The target was the antibiotic biosynthesis monooxygenase from an Anaerolineales bacterium.

Target sequence: MKNKHGGNVSATTIKRIGTMTAQPDKGDELAAFAREIIMPALQMAEGCLSCELLRSQSDPNTIMIIEHWTSEAHHQASVKHIRPEDIQRVMGLLAGAPAGDYYHSLTLFQADHAE

Starting antibody Fv: VH: QVQLQESGPGLVKPSETLSLTCTVSGGSISISGYSWGWIRQPPGKGLEWIGSISNSGNTNYNPSLKSRVTISVDTSKNQFSLKMNSMTAADTAVYYCARYGQSIEKDGYRKYVSYIDYWGQGTLVTVSS VL: QSALTQPPSVSGAPGQRVAISCTGSSADVGAGWFVHWYQQLPRTAPKLLIYGNDQRPSGVPDRFSGSQSGTSASLVITGLQPEDEADYFCQSLELFLDIEVFGTGTKVTVL

Predicted complex (target, then binder):
């Protein structure tokens, strides 16, 4: 996507934030599934700019994935990288429907600090 | 046995809001493990999912309709409702309420699914210009 | 919006076998892993026929069976009866997009 500078690509990019909650005692399995299956699929997907997998401290059965995409359409197309048998496996781990939404970034601040 | 019955107007003017209610009998709307939803079918055409609401109050909507749809529950009346704003002729359809089963047992494990185990009788809503 | 593709119609004589396919509208649809089937008799509401790919609710005759492989599912009617003349819809969940998807529908005609 081109914008105001006549040769620069400046995209209105989008964030996808989704959560999944595991059935009782399946939190470790869901987290492993996300790390081993979902994250590599997103890394392969066209238009994935960054992705972070998080696990809730207060409810270890809940994970969150914060994704940054070139477009909403790129996120929607990414599901093709997850095999049907892997979909069947995660349906056996989930307590209920995943939840998710798209967000436009309004502000980002990154602090400089010593490591 | 659970039964679902739609009620509401059969005729809506363009740009107005549709309001439908589904009355649940033979079972509680508060029962865990089920969601409650709406589907529509234009005359002579296929089925289109509108949205659903879980027993915990979480809603999920068809992205193409999300901006003008609200689904809600009234547990004291054992009812759930559909509100759809800005109706047009393209919204003319039979509207069904439904109960969704949310799990099955497969290979010794519980699997999250979403299927309709009970349908309402359907009510025709005509949007007349 | 993605849809599950079904043949528009199939037909058979009484006692014969018919099959209805239900296929993801794109090759990369993970949706439809668990496929459910509904029968809609003329001028009536749909009714659950098969759920979870292959499970029959109480009251559904065993001449109805379902299966699933990959991104495709099938409903089979053996011993076709005149009362089986209806529209049949498959349905599944697009899990990671949080949408319910219906098939395009198949009219079964009994000759």
């Amino acid at each position: 996507m081109k914008n105001k500078h006549g040769g620069n690509v400046s995209a209105t990019t989008i964030k996808r934030i989704g959560t999944m909650t595991a059935q009782p005692d399946k939190g470790d399995e869901l987290a492993a599934f996300a790390r081993e299956i979902i994250m590599p699929a997103l890394q392969m997907a066209e238009g994935c700019l960054s992705c972070e997998l998080l696990r809730s401290q207060s409810d270890p059965n809940t994970i969150m994935i914060i994704e940054h995409w070139t477009s909403e359409a790129h996120h929607q197309a990414s599901v093709k990288h997850i095999r049907p048998e892997d979909i069947q496996r995660v349906m056996g781990l989930l307590a209920g429907a995943p939840a998710g939404d798209y967000y436009h970034s309004l502000t980002l601040f990154q602090a400089d600090h010593a490591e | 046995q659970v039964q679902l019955q739609e009620s509401g107007p059969g005729l809506v003017k363009p740009s107005e809001t549709l309001s439908l209610t589904c009355t649940v009998s033979g079972g509680s709307i508060s029962i865990s493990g089920y969601s409650w939803g709406w589907i529509r079918q234009p005359p002579g055409k296929g089925l289109e999912w509108i949205g659903s609401i879980s027993n915990s109050g979480n809603t999920n909507y068809n992205p193409s309709l999300k901006s003008r749809v609200t689904i809600s529950v009234d547990t004291s009346k054992n009812q759930f409702s559909l509100k759809m704003n800005s109706m047009t002729a393209a919204d003319t359809a039979v509207y069904y309420c439904a109960r969704y089963g949310q799990s099955i047992e497969k290979d010794g494990y519980r699997k999250y699914v979403s299927y309709i185990d009970y349908w309402g009788q359907g009510t025709l809503v005509t949007v007349s210009s | 919006q993605s849809a599950l593709t079904q043949p528009p119609s199939v037909s058979g004589a009484p006692g014969q076998r018919v099959a209805i396919s239900c296929t993801g509208s794109s090759a990369d649809v993970g949706a439809g892993w668990f496929v459910h089937w509904y029968q809609q008799l003329p001028r009536t509401a749909p009714k659950l026929l098969i759920y979870g790919n292959d499970q029959r609710p109480s009251g559904v005759p065993d001449r109805f069976s379902g299966s699933q492989s990959g991104t495709s599912a099938s409903l089979v009617i053996t011993g076709l009866q005149p009362e089986d003349e209806a529209d049949y819809f498959c349905q599944s969940l697009e899990l990671f997009l949080d949408i319910e998807v219906f098939g395009t529908g198949t009219k079964v005609t009994v000759l």

Every structure and effect on binding described here was computed by a prediction model, and is a plausible estimate rather than a measurement.

The first mutant, H:Arg110Tyr, ranked lower than the starting design, which served as the initial baseline. (H: and L: mark the antibody's heavy and light chains, each numbered sequentially; target residues have no prefix.) The arginine, in CDR-H3, had made a backbone hydrogen bond to Gln23 in a target loop. The mutant could not be placed reliably on the target, so the cause of the decline remained uncertain.

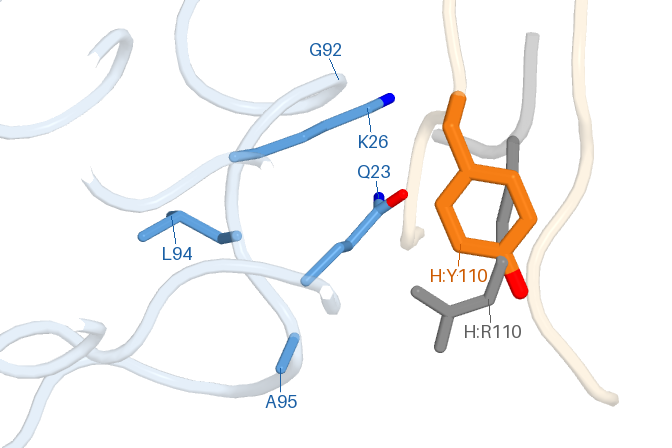
H:Arg110Tyr is laid onto the baseline pose, with the old side chain in gray, the new one in orange, and target residues including Gln23, Lys26 and Leu94 in blue. Each close-up shows one of several predicted models, with close polar atoms joined by dashes; a bond that most other predictions lack is treated as absent in the text.

L:Leu97Trp, in CDR-L3, was predicted to be harmful. The leucine had rested against Gln76 and Val79 on a target helix. The much larger indole may not have fitted there, although this mutant also lacked a dependable pose in which to check the idea.

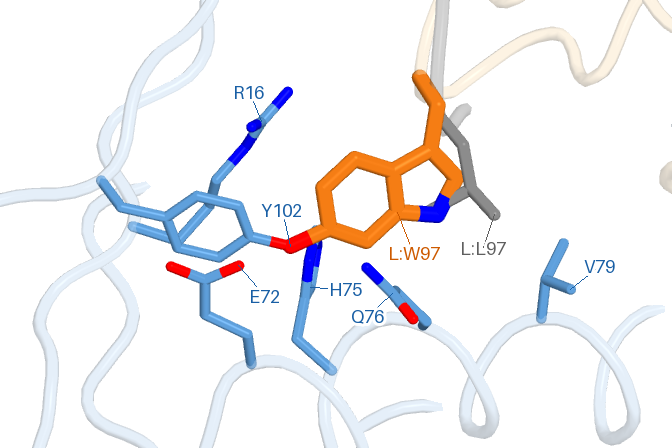
L:Leu97Trp is shown with target residues including His75, Gln76 and Val79.

With H:Lys111Met, in CDR-H3, predicted affinity rose, and the mutant became the baseline. Lysine had donated a hydrogen bond to the backbone of Gln88, whereas methionine lay against Met91 and Gly92. Glycine leaves a helix surface open to close approach, and covering this patch with a nonpolar side chain was apparently worth more than the hydrogen bond.

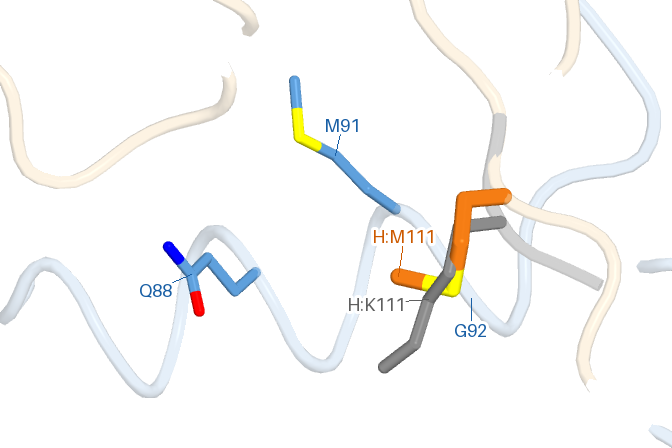
H:Lys111Met is shown beside target Gln88, Met91 and Gly92.

The double mutant H:Arg110Gly/L:Gly32Ser came out behind in the prediction. H:Gly110 lost the hydrogen bond to Gln23 and found no lasting contact in its place. In CDR-L1, L:Gly32 had grazed Pro84 and Gln88, while the serine grazed Met91. Either a looser CDR-H3 or a more constrained CDR-L1 could have been responsible, but the two swaps could not be separated.

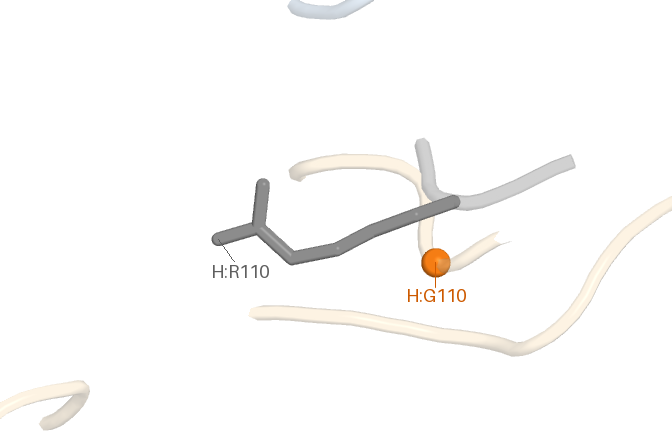
H:Arg110Gly is shown with the old binder laid onto the new pose and no target residue near enough to draw.

L:Ser26Met was predicted to be harmless but no help, and the baseline stayed. This CDR-L1 serine had only brushed Lys80. The longer methionine reached Pro84, and H:Met111 picked up a contact with Gln88, so additional contacts did not by themselves make a better predicted binder.

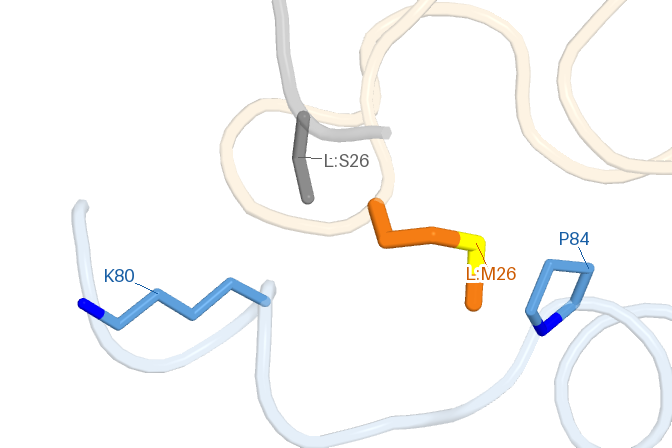
L:Ser26Met is shown with target Lys80 and Pro84.

Predicted affinity fell with L:Val29Tyr/L:Leu95Trp. In CDR-L1, the tyrosine lost valine's faint contact with Pro84. In CDR-L3, L:Leu95 had sat against Ile87, Leu94 and Pro98, and tryptophan extended this to Met20, Ile38, Val90 and Met91. Its neighbors rearranged, however: L:Phe96 exchanged Ile38 for Val79, L:Leu97 left Val79, and L:Asp98 gave up a salt bridge with Arg16 while gaining contact with Pro98. The indole may have filled the hydrophobic patch at the expense of the surrounding loop, though the tyrosine could also have been at fault.

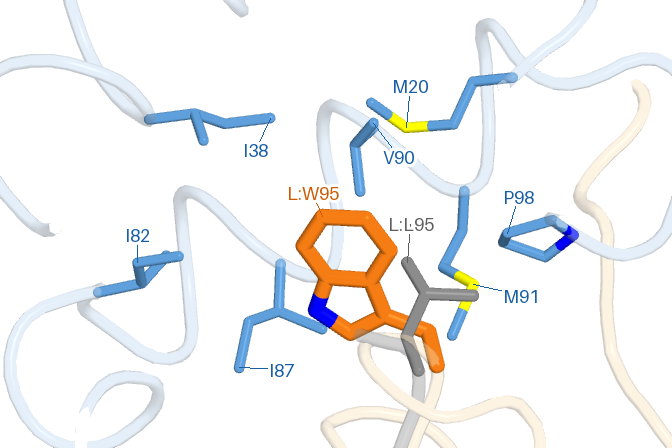
L:Leu95Trp is shown among target residues including Met20, Ile38, Ile87, Met91 and Pro98.

H:Met111Arg was a far poorer predicted binder. Arginine still met Met91 but no longer covered Gly92. Together with the earlier lysine, this suggested that a positive charge suited the nonpolar patch badly, perhaps because it had to shed water with no acidic partner to compensate.

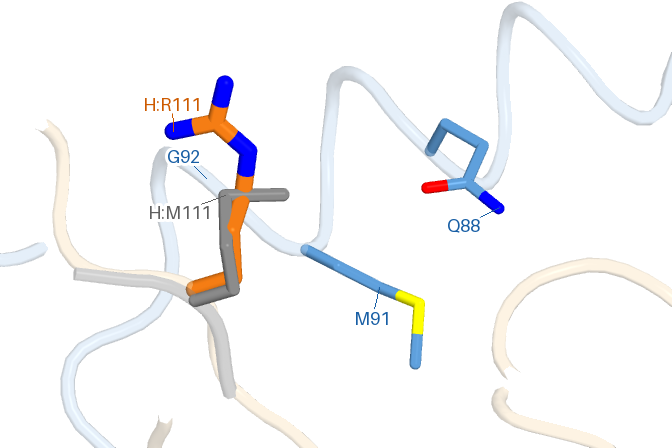
H:Met111Arg is shown beside target Gln88, Met91 and Gly92.

The CDR-H3 swap H:Gln102Asp left predicted affinity about the same and was not kept. Glutamine had just skimmed Ala97, and the shorter aspartate made no persistent contact. A residue at the fringe of the interface presumably had little to lose.

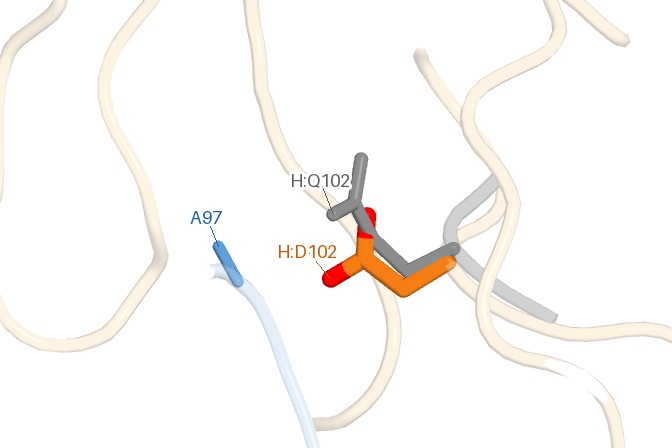
H:Gln102Asp is shown with target Ala97.

L:Ala31Phe, in CDR-L1, ranked higher and was carried forward. Alanine had made no consistent contact, and even the phenyl ring met Pro84 and Ile87 only lightly. Elsewhere, L:Leu95 gained Met91, while the salt bridge between L:Asp98 and Arg16 disappeared. The ring's own contacts hardly explained the gain, which may have come from a small adjustment in how the light chain sat.

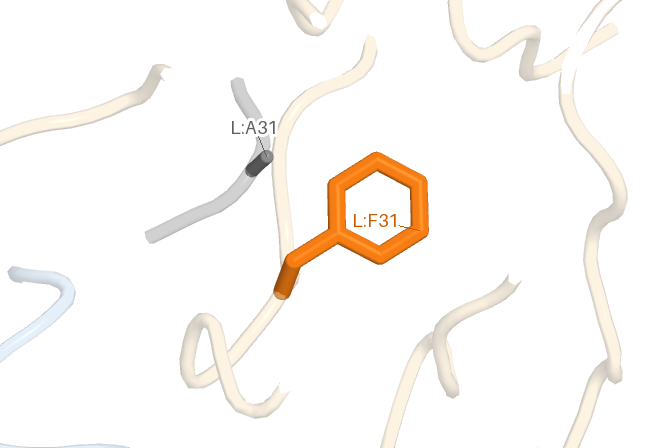
L:Ala31Phe is shown with the old binder laid onto the new pose and no target residue within drawing range.

Next door, L:Gly32Ala was predicted to be harmful. In the new baseline, the glycine made a backbone hydrogen bond to Gln88, whereas alanine had no stable contact. L:Leu95 also lost Met91, and the return of the salt bridge from L:Asp98 to Arg16 did not rescue the mutant. Glycine probably allowed a backbone shape or close approach that even a methyl group hindered, which would also fit the earlier double mutant with serine here.

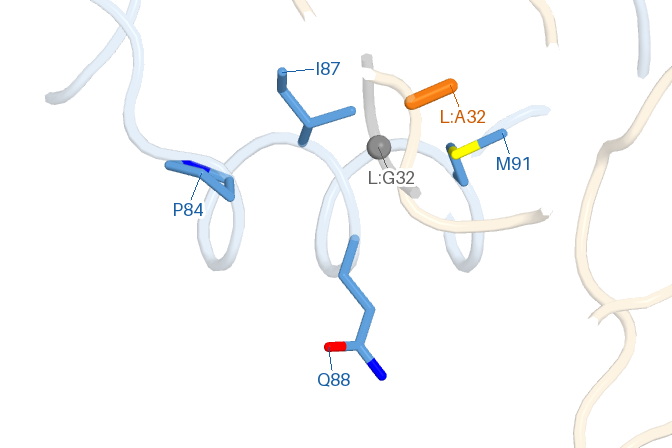
L:Gly32Ala is shown with target Pro84, Ile87, Gln88 and Met91.

Another CDR-L1 swap, L:Gly30Tyr, came out behind in the prediction. Glycine had lain just within reach of Val79 and Ile87. Tyrosine made fuller contact with Val79 and Lys80, and L:Trp33 gained Ile87, but L:Leu95 again parted from Met91. Accommodating the ring may have disturbed more valuable packing nearby.

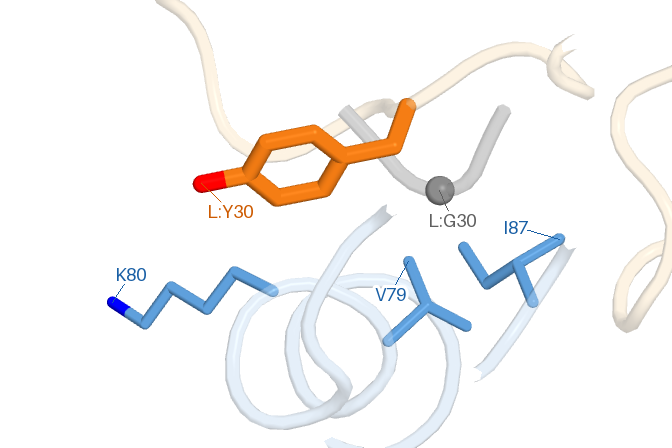
L:Gly30Tyr is shown with target Val79, Lys80 and Ile87.

L:Asp98Ile, in CDR-L3, was predicted to be helpful and joined the baseline. The aspartate, already without its salt bridge, had made only glancing contact with target Ala97 and Pro98. Isoleucine settled against Pro98 and Ala99, while H:Tyr112 gained Pro98 and L:Phe96 formed a backbone hydrogen bond to Arg16. A branched hydrocarbon plausibly matched this proline and alanine surface better than an unpaired carboxylate did.

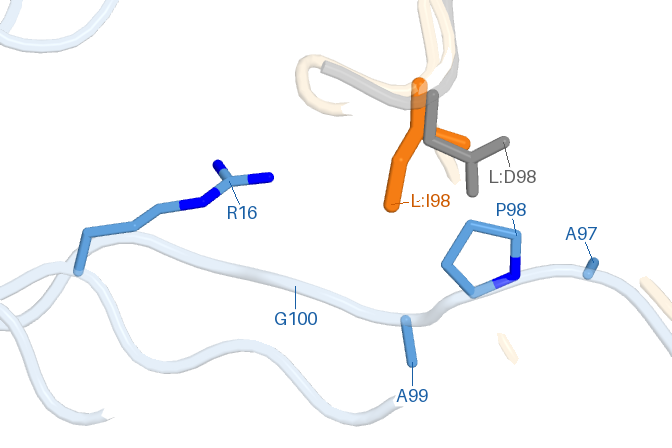
L:Asp98Ile is shown with target residues including Arg16, Pro98 and Ala99.

With H:Tyr112His/L:Phe31Ile, predicted affinity fell steeply. The CDR-H3 tyrosine had joined Met91 through a hydrogen bond between the two backbones and had spread across the target loop at Leu94, Gly96, Ala97 and Pro98. Histidine merely skimmed Ala95, Gly96 and Ala97. L:Ile31 brushed Ile87, as the phenylalanine had, and also Gln88. The whole binder shifted: H:Arg110 lost Gln23 and H:Met111 lost Met91 and Gly92, while H:Pro63 reached Gln76 and L:Trp33 reached Leu94 and Gly96. Replacing the broad tyrosine ring with a smaller, more polar one seemed the likelier cause, but neither swap was tested alone.

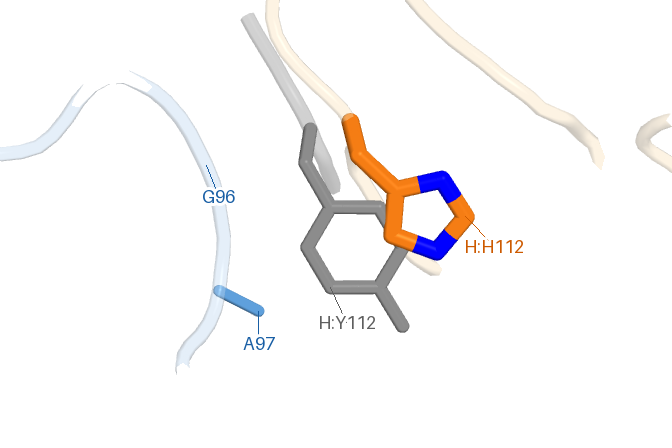
H:Tyr112His is shown near target Gly96 and Ala97, with the old binder laid onto the new pose.

L:Leu97Ala ranked lower than the baseline. Alanine retained Gln76 but fell short of Val79, which L:Phe96 now contacted, and L:Leu95 lost Leu94. Since tryptophan had also fared worse here, this helical surface seemed to favor a side chain of intermediate size.

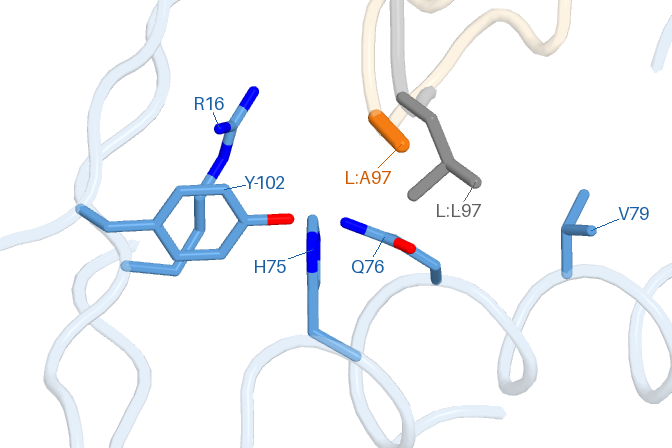
L:Leu97Ala is shown with target residues including His75, Gln76 and Val79.

H:Asn60Ser/H:Met111Phe came out ahead in the prediction and became the baseline. In CDR-H2, asparagine had made marginal contact with Gly100, which serine did not maintain. Phenylalanine covered Met91 and Gly92, just as methionine had. A flat, less flexible ring may have fitted that patch better, but the contacts did not establish this, and the serine could have contributed.

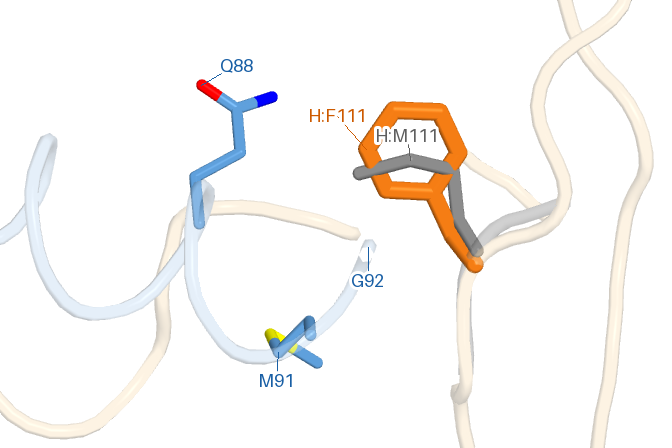
H:Met111Phe is shown beside target Gln88, Met91 and Gly92.

That mutant was the best design overall. It carried H:Asn60Ser/H:Lys111Phe/L:Ala31Phe/L:Asp98Ile relative to the start, ranked far higher than the start, and had a confidently predicted interface.

Final sequence: VH: QVQLQESGPGLVKPSETLSLTCTVSGGSISISGYSWGWIRQPPGKGLEWIGSISNSGNTSYNPSLKSRVTISVDTSKNQFSLKMNSMTAADTAVYYCARYGQSIEKDGYRFYVSYIDYWGQGTLVTVSS VL: QSALTQPPSVSGAPGQRVAISCTGSSADVGFGWFVHWYQQLPRTAPKLLIYGNDQRPSGVPDRFSGSQSGTSASLVITGLQPEDEADYFCQSLELFLIIEVFGTGTKVTVL

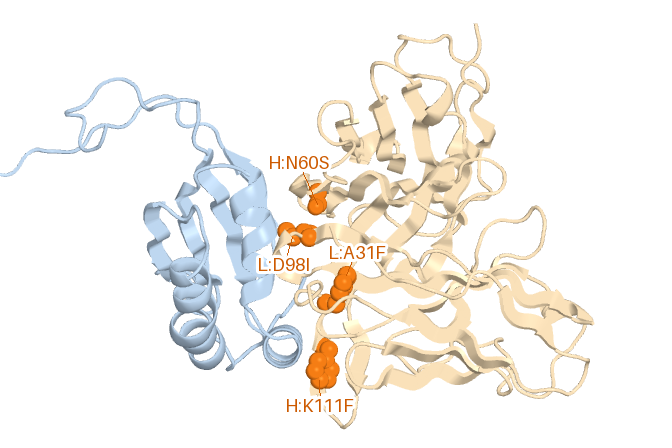
The final complex is shown with the target in pale blue, the binder in pale orange, and side chains that differ from the start as orange spheres.

Against this target, the predictions favored nonpolar coverage of the stretch from Ile87 to Ala99, supported by backbone hydrogen bonds. In CDR-H3, that meant an uncharged, hydrophobic residue such as H:Phe111 over Met91 and Gly92, the broad ring of H:Tyr112 along the adjoining loop, and retention of H:Arg110 with its bond to Gln23. In CDR-L3, it meant medium-sized aliphatic side chains: L:Leu95 among Ile87, Met91, Leu94 and Pro98, L:Leu97 on Gln76 and Val79, and L:Ile98 on Pro98 and Ala99. CDR-L1 did best with a phenyl ring at L:Phe31, flanked by glycines.

Other contacts were modelled but never tested by a swap. L:Phe96 lay against Met20, Ile38 and Ile82, L:Phe34 against Gln88 and Met91, and H:Asn58 against Ala99, while the framework residue H:Lys66 formed a salt bridge with Glu72.

The predictions disfavored a positive charge over Met91 and Gly92, a much larger or smaller replacement for L:Leu97, and added side chains at L:Gly30 or L:Gly32. Double mutants also cautioned, less directly, against enlarging L:Leu95 or shrinking H:Tyr112. The salt bridge to Arg16 appeared dispensable, and new contacts tended not to raise predicted affinity when they displaced existing hydrophobic packing.